# Nanobody substitutions at the surface of a Lactococcus ACT domain-containing protein

Our target is an ACT domain-containing protein from Lactococcus.

Target sequence: MAKVKTPLDELIIESGLRMKVVASRFGLSRSGFYKKRQSPKNLTADEMTKIANIINVDETVVFEAVLKTKVS

Starting nanobody, numbered sequentially rather than by an antibody scheme: QVQLQESGGGLVQAGGSLRLSCAASGSSSPALETDWDRQAPGKQRELVATIYITDTTEYADSVKGRFTISRDNAKNTVYLQMNSLKPEDTAVYYCNAVWIDSNGRIRTYWGQGTQVTVSS

A model of the two together, with the target as the first chain:
């Protein structure tokens, strides 16, 4: 398992919530949420807003973190 | 459908300045991200500058201190102010930008490019 820290991963970590808690509140298993985070530009606007609400940040902060990810 | 139109390119002497514009049509909201890329003949395309909807900016090391990216939301236009131009800045400059489409998905749109030529 590669330790790739995406900007979205860093944002979630900075919230203080454990990743399994964020995944559960998002409605996925840890592995399902991991797959979502591997391709963050495939997240919908609603999914990004849901993450923002879970970790208590403005949705534009999550949009920016997703867009900063250098995966094509 | 969003369309991007670059303008402001041209021929300038080294040390000179140009301002590029990237005007968006087909959307009333600002882009989530707008990038300026450039590509010189025979070279790989390189990212020059980025502005996010949060007004966070990023620059390639080669242009830091010389180029400034900015946004005018009323005109739905992003600018690249290029100062202290060098012959090495000669390239076609492209803008691209990201919006949320009607399906709630991130979508990238591309302009056709504008030529910048810096003479020594």
């Amino acid at each position: 398992m590669a330790k790739v820290k995406t900007p979205l991963d860093e944002l979630i970590i900075e919230s203080g919530l454990r990743m399994k808690v964020v995944a559960s509140r998002f409605g996925l298993s840890r592995s399902g949420f991991y797959k979502k985070r591997q391709s963050p530009k495939n997240l919908t606007a609603d999914e990004m807003t849901k993450i923002a609400n879970i970790i208590n940040v403005d949705e534009t902060v999550v949009f920016e973190a997703v867009l900063k990810t250098k995966v094509s | 459908q969003v369309q991007l139109q670059e303008s402001g390119g041209g021929l300038v002497q080294a040390g000179g300045s140009l301002r590029l514009s990237c005007a968006a049509s087909g959307s009333s909201s600002p882009a989530l991200e707008t990038d300026w890329d450039r590509q010189a003949p025979g070279k790989q395309r390189e990212l020059v500058a980025t502005i996010y909807i949060t007004d966070t900016t990023e620059y390639a090391d080669s242009v830091k201190g010389r180029f400034t990216i900015s946004r005018d939301n009323a005109k739905n236009t992003v600018y690249l102010q290029m100062n202290s131009l060098k012959p090495e800045d000669t390239a076609v400059y492209y803008c691209n930008a990201v919006w949320i489409d009607s399906n709630g998905r991130i979508r990238t749109y591309w302009g056709q490019g504008t030529q910048v030529t810096v003479s020594s």

Every structure and every effect on binding here comes from computation, so treat each as a plausible estimate that no experiment has checked.

## Around the target's E64, L67 and A45

We begin with the starting nanobody as our template and make two substitutions in CDR2, Y52I and T56I. The nanobody's Y52 lies against E64, L67 and K68 on a target helix, and its T56 forms a hydrogen bond with E64. Together the substitutions are expected to hurt binding severely, and the template stays as it is. The mutant has no reliable placement on the target, so we have no new contacts to read. Isoleucine offers neither a broad ring nor a hydroxyl, and either loss could be responsible.

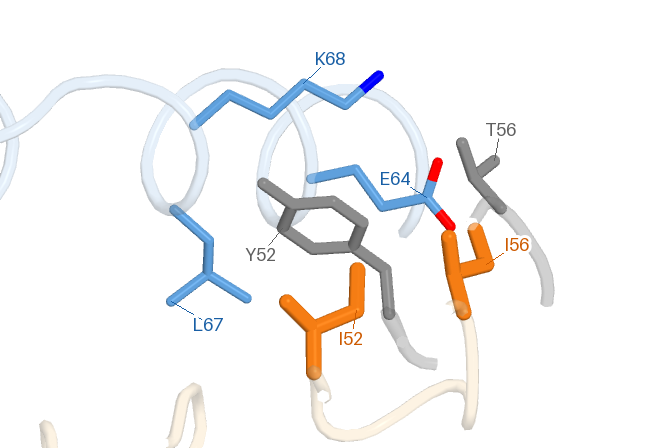
Y52I and T56I near the target's E64, L67 and K68, with old side chains in gray, new ones in orange and target residues in blue. The close-ups each come from a single predicted structure, whose polar contacts are dashed; a bond that most other predictions lack is treated as absent in the text.

Now take Y52E alone, replacing that same ring over E64, L67 and K68. Binding is predicted to be greatly impaired, again without a dependable complex, and we keep the tyrosine. You might have hoped that glutamate would pair with the target's K68. But it would also bring a negative charge close to E64 and offer little cover for the hydrophobic L67, which probably outweighs any attraction.

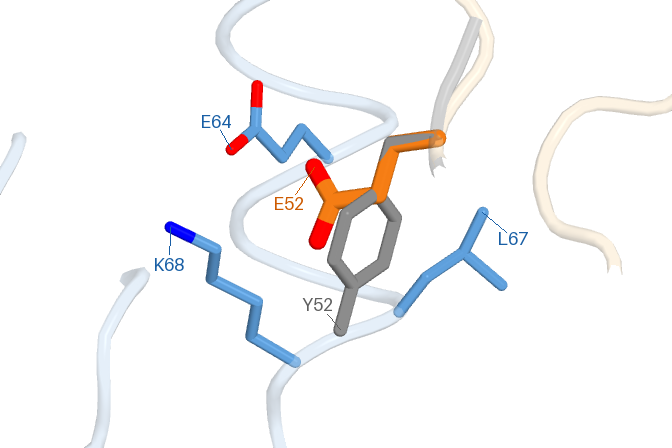
Y52E, laid onto the earlier design's pose, beside the target's E64, L67 and K68.

Next come L32V in CDR1 and G104T in CDR3. The nanobody's L32 touches the target's F63 and L67, while G104 makes a backbone-to-backbone hydrogen bond with A45. This pair is expected to hurt a great deal and is set aside. No trustworthy arrangement emerges. Valine may be too short to reach the hydrophobic surface, or threonine may disturb a backbone shape that glycine adopts easily. This mutant cannot separate the two possibilities.

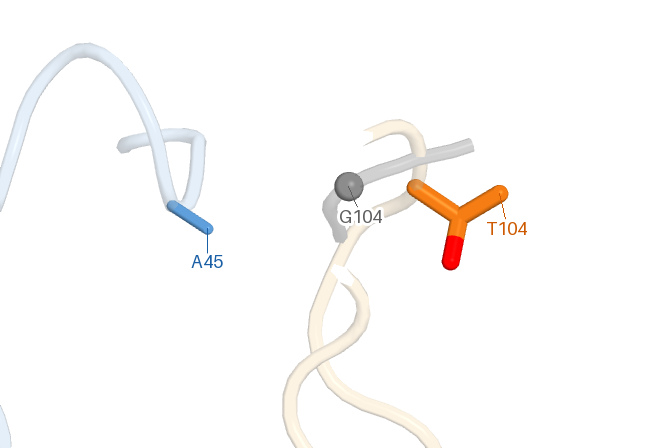
G104T shown with the target's A45.

Back in CDR2, we combine T54R with E58Q. The nanobody's T54 rests on the target's T60 and E64 and hydrogen-bonds to E64, whereas its E58 only grazes K68. The combination is predicted to improve binding, and it becomes our template.

R54 lies along T60, V61 and E64, forming a hydrogen bond with T60 and another, through its backbone, with E64. The nanobody's T56 also settles against E64, while Q58 remains at the fringe of K68. Arginine's length plausibly lets it cover more of the helix, and both substitutions make the nanobody less negative near an acidic patch. The contacts point toward R54, but we cannot assign it the credit alone.

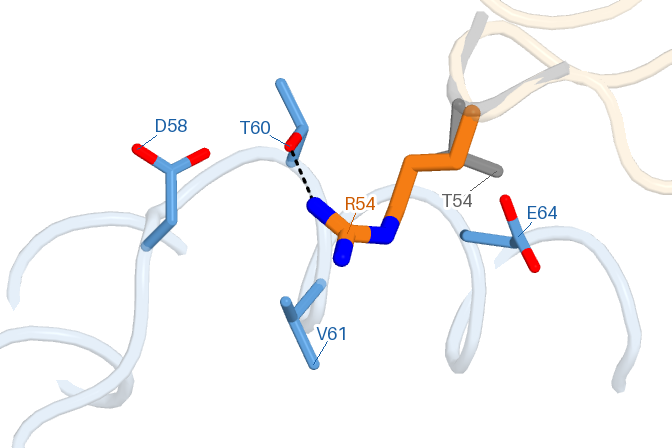
T54R among the target's D58, T60, V61 and E64.

What about T56R? In the template, this threonine sits against the target's E64 and hydrogen-bonds to it. The prediction is that arginine impairs binding badly, so T56 stays. We get no credible complex to inspect. A nearby glutamate evidently does not guarantee a good site for arginine: the long side chain may not fit where a short hydroxyl does, and it could be repelled by the target's K68.

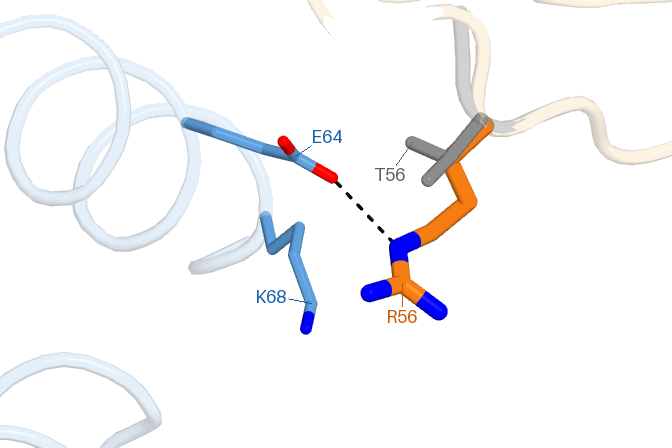
T56R next to the target's E64 and K68.

## CDR3 and the patch around M48, with the flanking loops

In CDR3, consider I100F, where the isoleucine touches only the target's A45. This substitution is expected to help substantially, and we carry it forward in the template. F100 keeps the contact with A45 and reaches M48 and F63 as well. Nearby, the nanobody's R105 hydrogen-bonds to the backbone of N42 and now rests on T44. The likely explanation is that the larger ring covers hydrophobic surface that isoleucine cannot reach. Because this is a single substitution, we can attribute the gain to it.

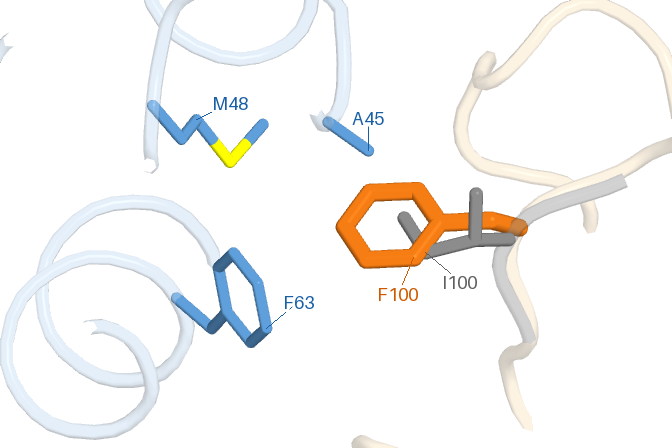
I100F with the target's A45, M48 and F63.

Farther along the loop is R107A, at an arginine with no persistent contact to the target. Predicted binding is essentially unchanged, and the template retains R107. Alanine makes no lasting contact either, which suggests that this side chain contributes little to the interface.

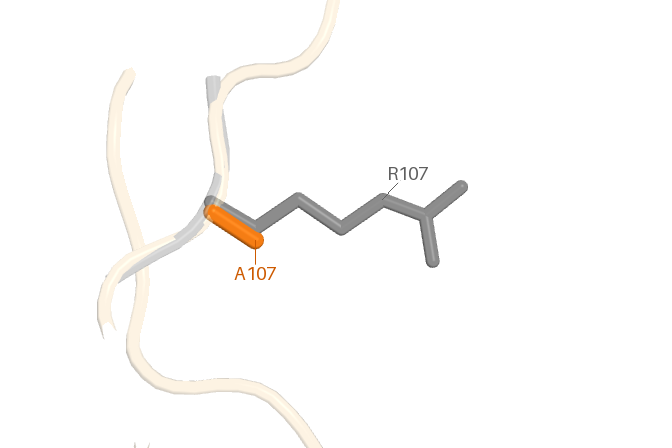
R107A, with no target residue close enough to be drawn.

We return to CDR2 for I53Y and R54Y. The nanobody's I53 touches the target's T60, and R54 spans T60, V61 and E64. We can expect this pair to hurt binding considerably, so neither tyrosine is kept. Both touch T60, and Y54 still hydrogen-bonds to it, but position 54 loses V61 and E64. Adjacent rigid rings may follow the helix less well than a branched side chain beside a flexible arginine. The positive charge is also gone.

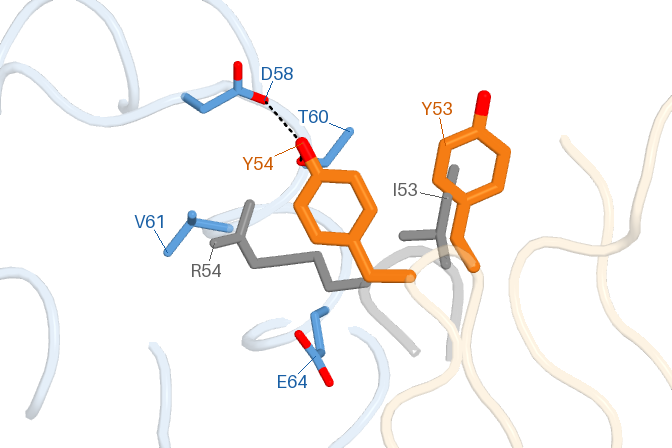
I53Y and R54Y near the target's D58, T60, V61 and E64.

Our next mutant pairs E33Q in CDR1 with F100I. The nanobody's E33 just brushes the target's L67, while F100 covers A45, M48 and F63. A large impairment of binding is predicted, and the template is unchanged. Q33 stays as marginal as the glutamate was. I100 retreats to A45 alone, and the nanobody's I106 loses its contact with K41. Giving up the ring is the probable cause, since this reverses the gain we isolated with I100F.

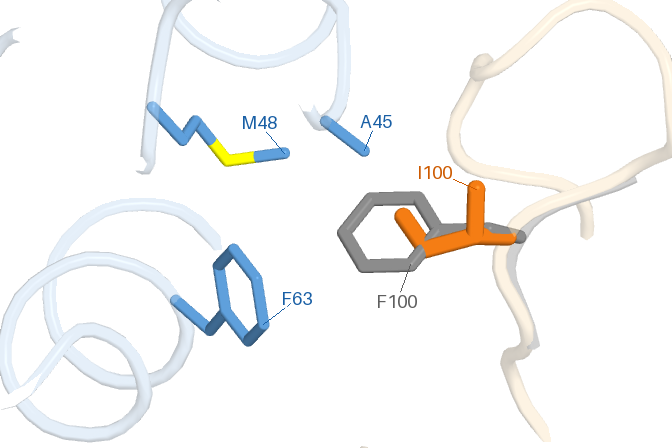
F100I beside the target's A45, M48 and F63.

## The side chains facing L67 and N42

Now we try Y52H with R105F. Recall that the nanobody's Y52 covers the target's E64, L67 and K68, and that R105 hydrogen-bonds to the N42 backbone while leaning on T44. These substitutions are expected to hurt, and we leave them behind. H52 keeps E64 and K68 but misses L67, and T56 no longer rests against E64. F105 still touches T44 but has no side-chain donor for N42. The smaller, more polar ring at 52 and the missing hydrogen bond at 105 could each contribute.

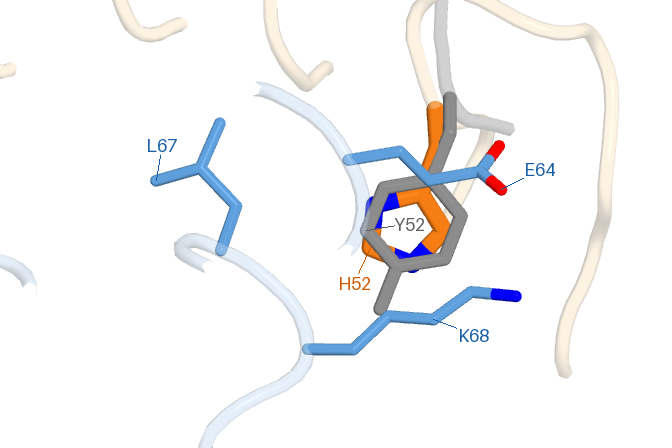
Y52H with the target's E64, L67 and K68.

At the same positions, starting from the same contacts, we make Y52F and R105K. This time predicted binding stays about level, and the template keeps Y52 and R105. F52 touches E64, L67 and K68 just as tyrosine does. K105 preserves the hydrogen bond to the N42 backbone, although it lets go of T44. I would infer that the important features are the six-membered ring at 52 and a donor at 105, with the tyrosine hydroxyl adding little.

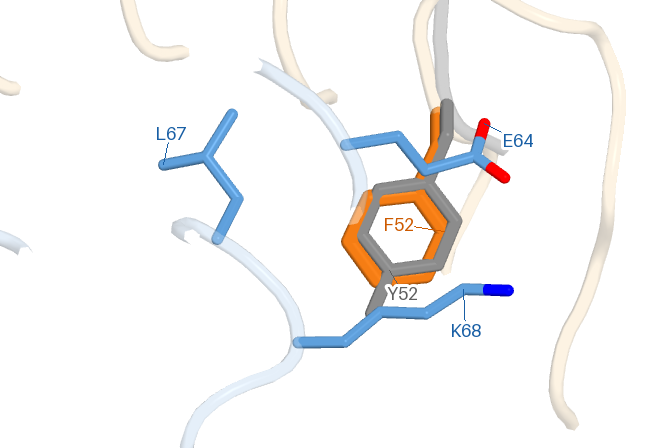
Y52F with the target's E64, L67 and K68.

Then we have R54T with F100Y. The template's R54 runs along the target's T60, V61 and E64, and F100 lies on A45, M48 and F63. The pair is predicted to impair binding sharply and is dropped. The mutant finds no well-defined position on the target. Threonine presumably gives up arginine's reach, and tyrosine may push a hydroxyl into a hydrophobic patch. The starting nanobody has a defined complex with T54, which casts suspicion on Y100, but that substitution is not tested alone.

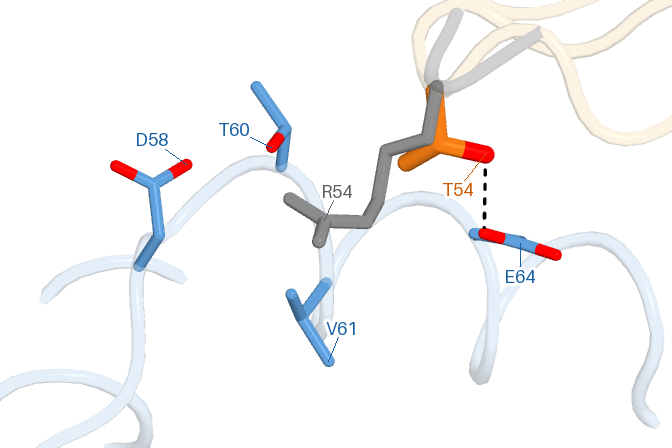
R54T among the target's D58, T60, V61 and E64.

## Positions 32 and 106 around F63 and L67

Here E33Q is paired with I106F. The nanobody's E33 is at the very edge of the target's L67, and I106 touches K41, M48 and L67. The mutant is expected to help binding, and both substitutions enter the template. F106 keeps the isoleucine's partners and adds V66. Q33 still hardly reaches L67, and the nanobody's L32 gives up L67 while staying on F63. The ring probably fills the space between the target's helices more fully. Q33 accompanies both a loss and a gain with little change in contact, so its own effect remains uncertain.

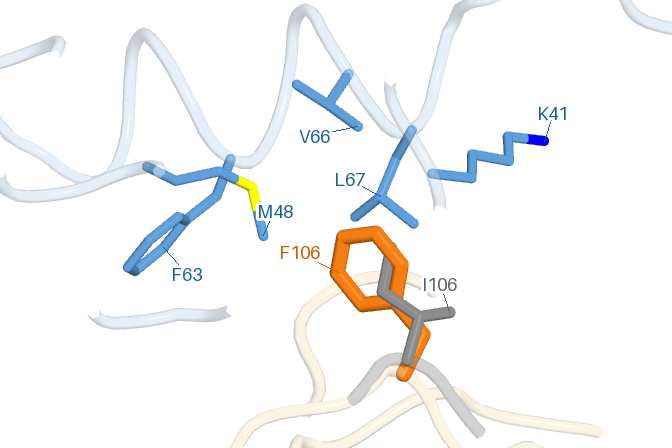
I106F surrounded by the target's K41, M48, F63, V66 and L67.

Consider L32G, which removes the leucine side chain resting on the target's F63. Binding is predicted to suffer heavily, and L32 stays. Glycine loses F63 and only skims L67. Other nanobody residues rearrange: Q33 and V98 meet L67, and F106 gains F63 while losing K41. These new contacts apparently cannot replace the leucine, and glycine may also leave CDR1 too flexible.

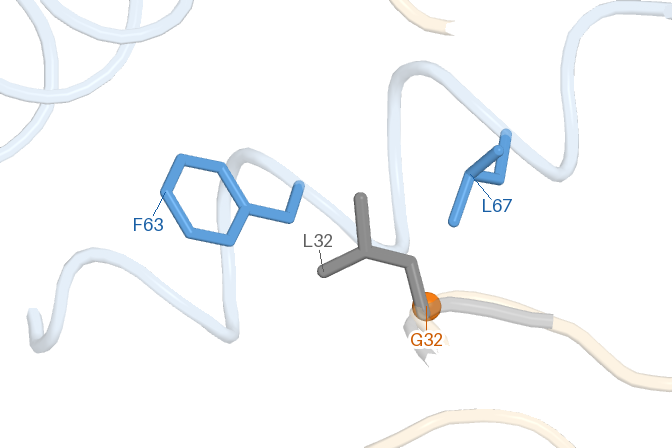
L32G near the target's F63 and L67.

Next we combine Y52S and F106W. The nanobody's Y52 lies across E64, L67 and K68, and F106 sits among K41, M48, V66 and L67. This mutant is expected to hurt binding greatly, so the template stands.

S52 touches and hydrogen-bonds to E64 but abandons L67 and K68. W106 keeps K41 and L67 and picks up P40, at the expense of M48 and V66. The nanobody's R54 trades its backbone hydrogen bond with E64 for a salt bridge, and T56 loses a hydrogen bond it makes to K68 in the template. Serine is probably too small, and tryptophan may be too bulky. Notice that the new polar contacts do not rescue a mutant that has lost hydrophobic coverage.

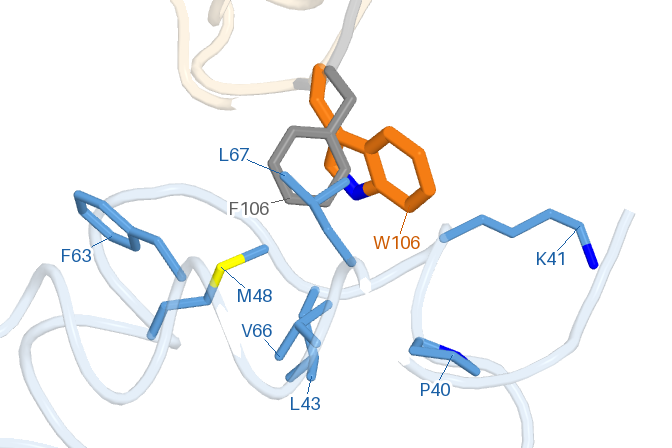
F106W with the target's P40, K41, L43, M48, F63, V66 and L67.

In CDR1, we make L32R and Q33A, where L32 contacts the target's F63 and Q33 lightly brushes L67. They are predicted to impair binding markedly, and neither is adopted. R32 loses F63, and both new residues scarcely touch L67. Elsewhere in the nanobody, V98 meets L67, F106 exchanges K41 for F63, and T56 loses its hydrogen bond to K68. The resemblance to L32G suggests that losing leucine is again the problem, although Q33A may contribute.

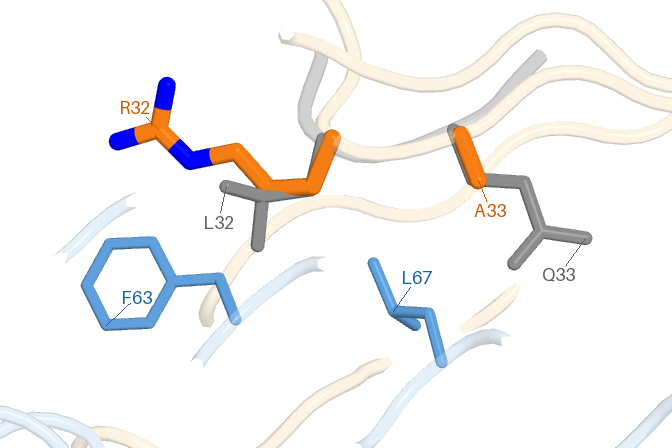
L32R and Q33A near the target's F63 and L67.

## What this target wants from a binder

The best design carries E33Q, T54R, E58Q, I100F and I106F. It is predicted to bind far better than the starting nanobody, and its modelled interface is well defined.

Final sequence: QVQLQESGGGLVQAGGSLRLSCAASGSSSPALQTDWDRQAPGKQRELVATIYIRDTTQYADSVKGRFTISRDNAKNTVYLQMNSLKPEDTAVYYCNAVWFDSNGRFRTYWGQGTQVTVSS

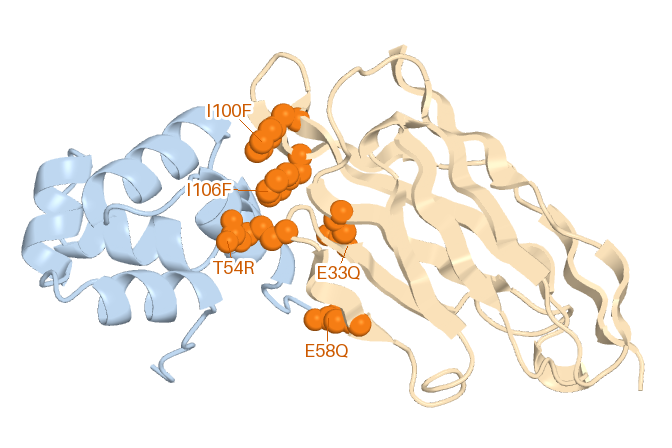
The whole final complex, with the target in pale blue, the nanobody in pale orange and the side chains that differ from the start as orange spheres.

The predictions favor close hydrophobic coverage of the target's A45, M48, F63, V66 and L67. On the nanobody, that means phenylalanine at 100 and 106, leucine at 32, and tyrosine or phenylalanine at 52. The evidence is most direct at 100, 32 and 52, where single substitutions change the outcome.

Around that core, they favor polar groups with suitable reach. The nanobody's R54, beside I53, follows the target's T60, V61 and E64, and the short T56 hydrogen-bonds to E64 and K68. In CDR3, G104 pairs with the A45 backbone, and arginine or lysine at 105 donates to the N42 backbone. Position 107 tolerates alanine, while the glutamines at 33 and 58 have no demonstrated benefit of their own.

The predictions argue against glycine at 32, glutamate at 52, arginine at 56 and a return to isoleucine at 100. More tentatively, because these changes come in pairs, they disfavor valine or arginine at 32, smaller side chains at 52, tyrosines at 53, 54 or 100, threonine at 104, phenylalanine at 105 and tryptophan at 106. Extra bulk is favored where it reaches uncovered hydrophobic surface while leaving the neighboring contacts largely in place.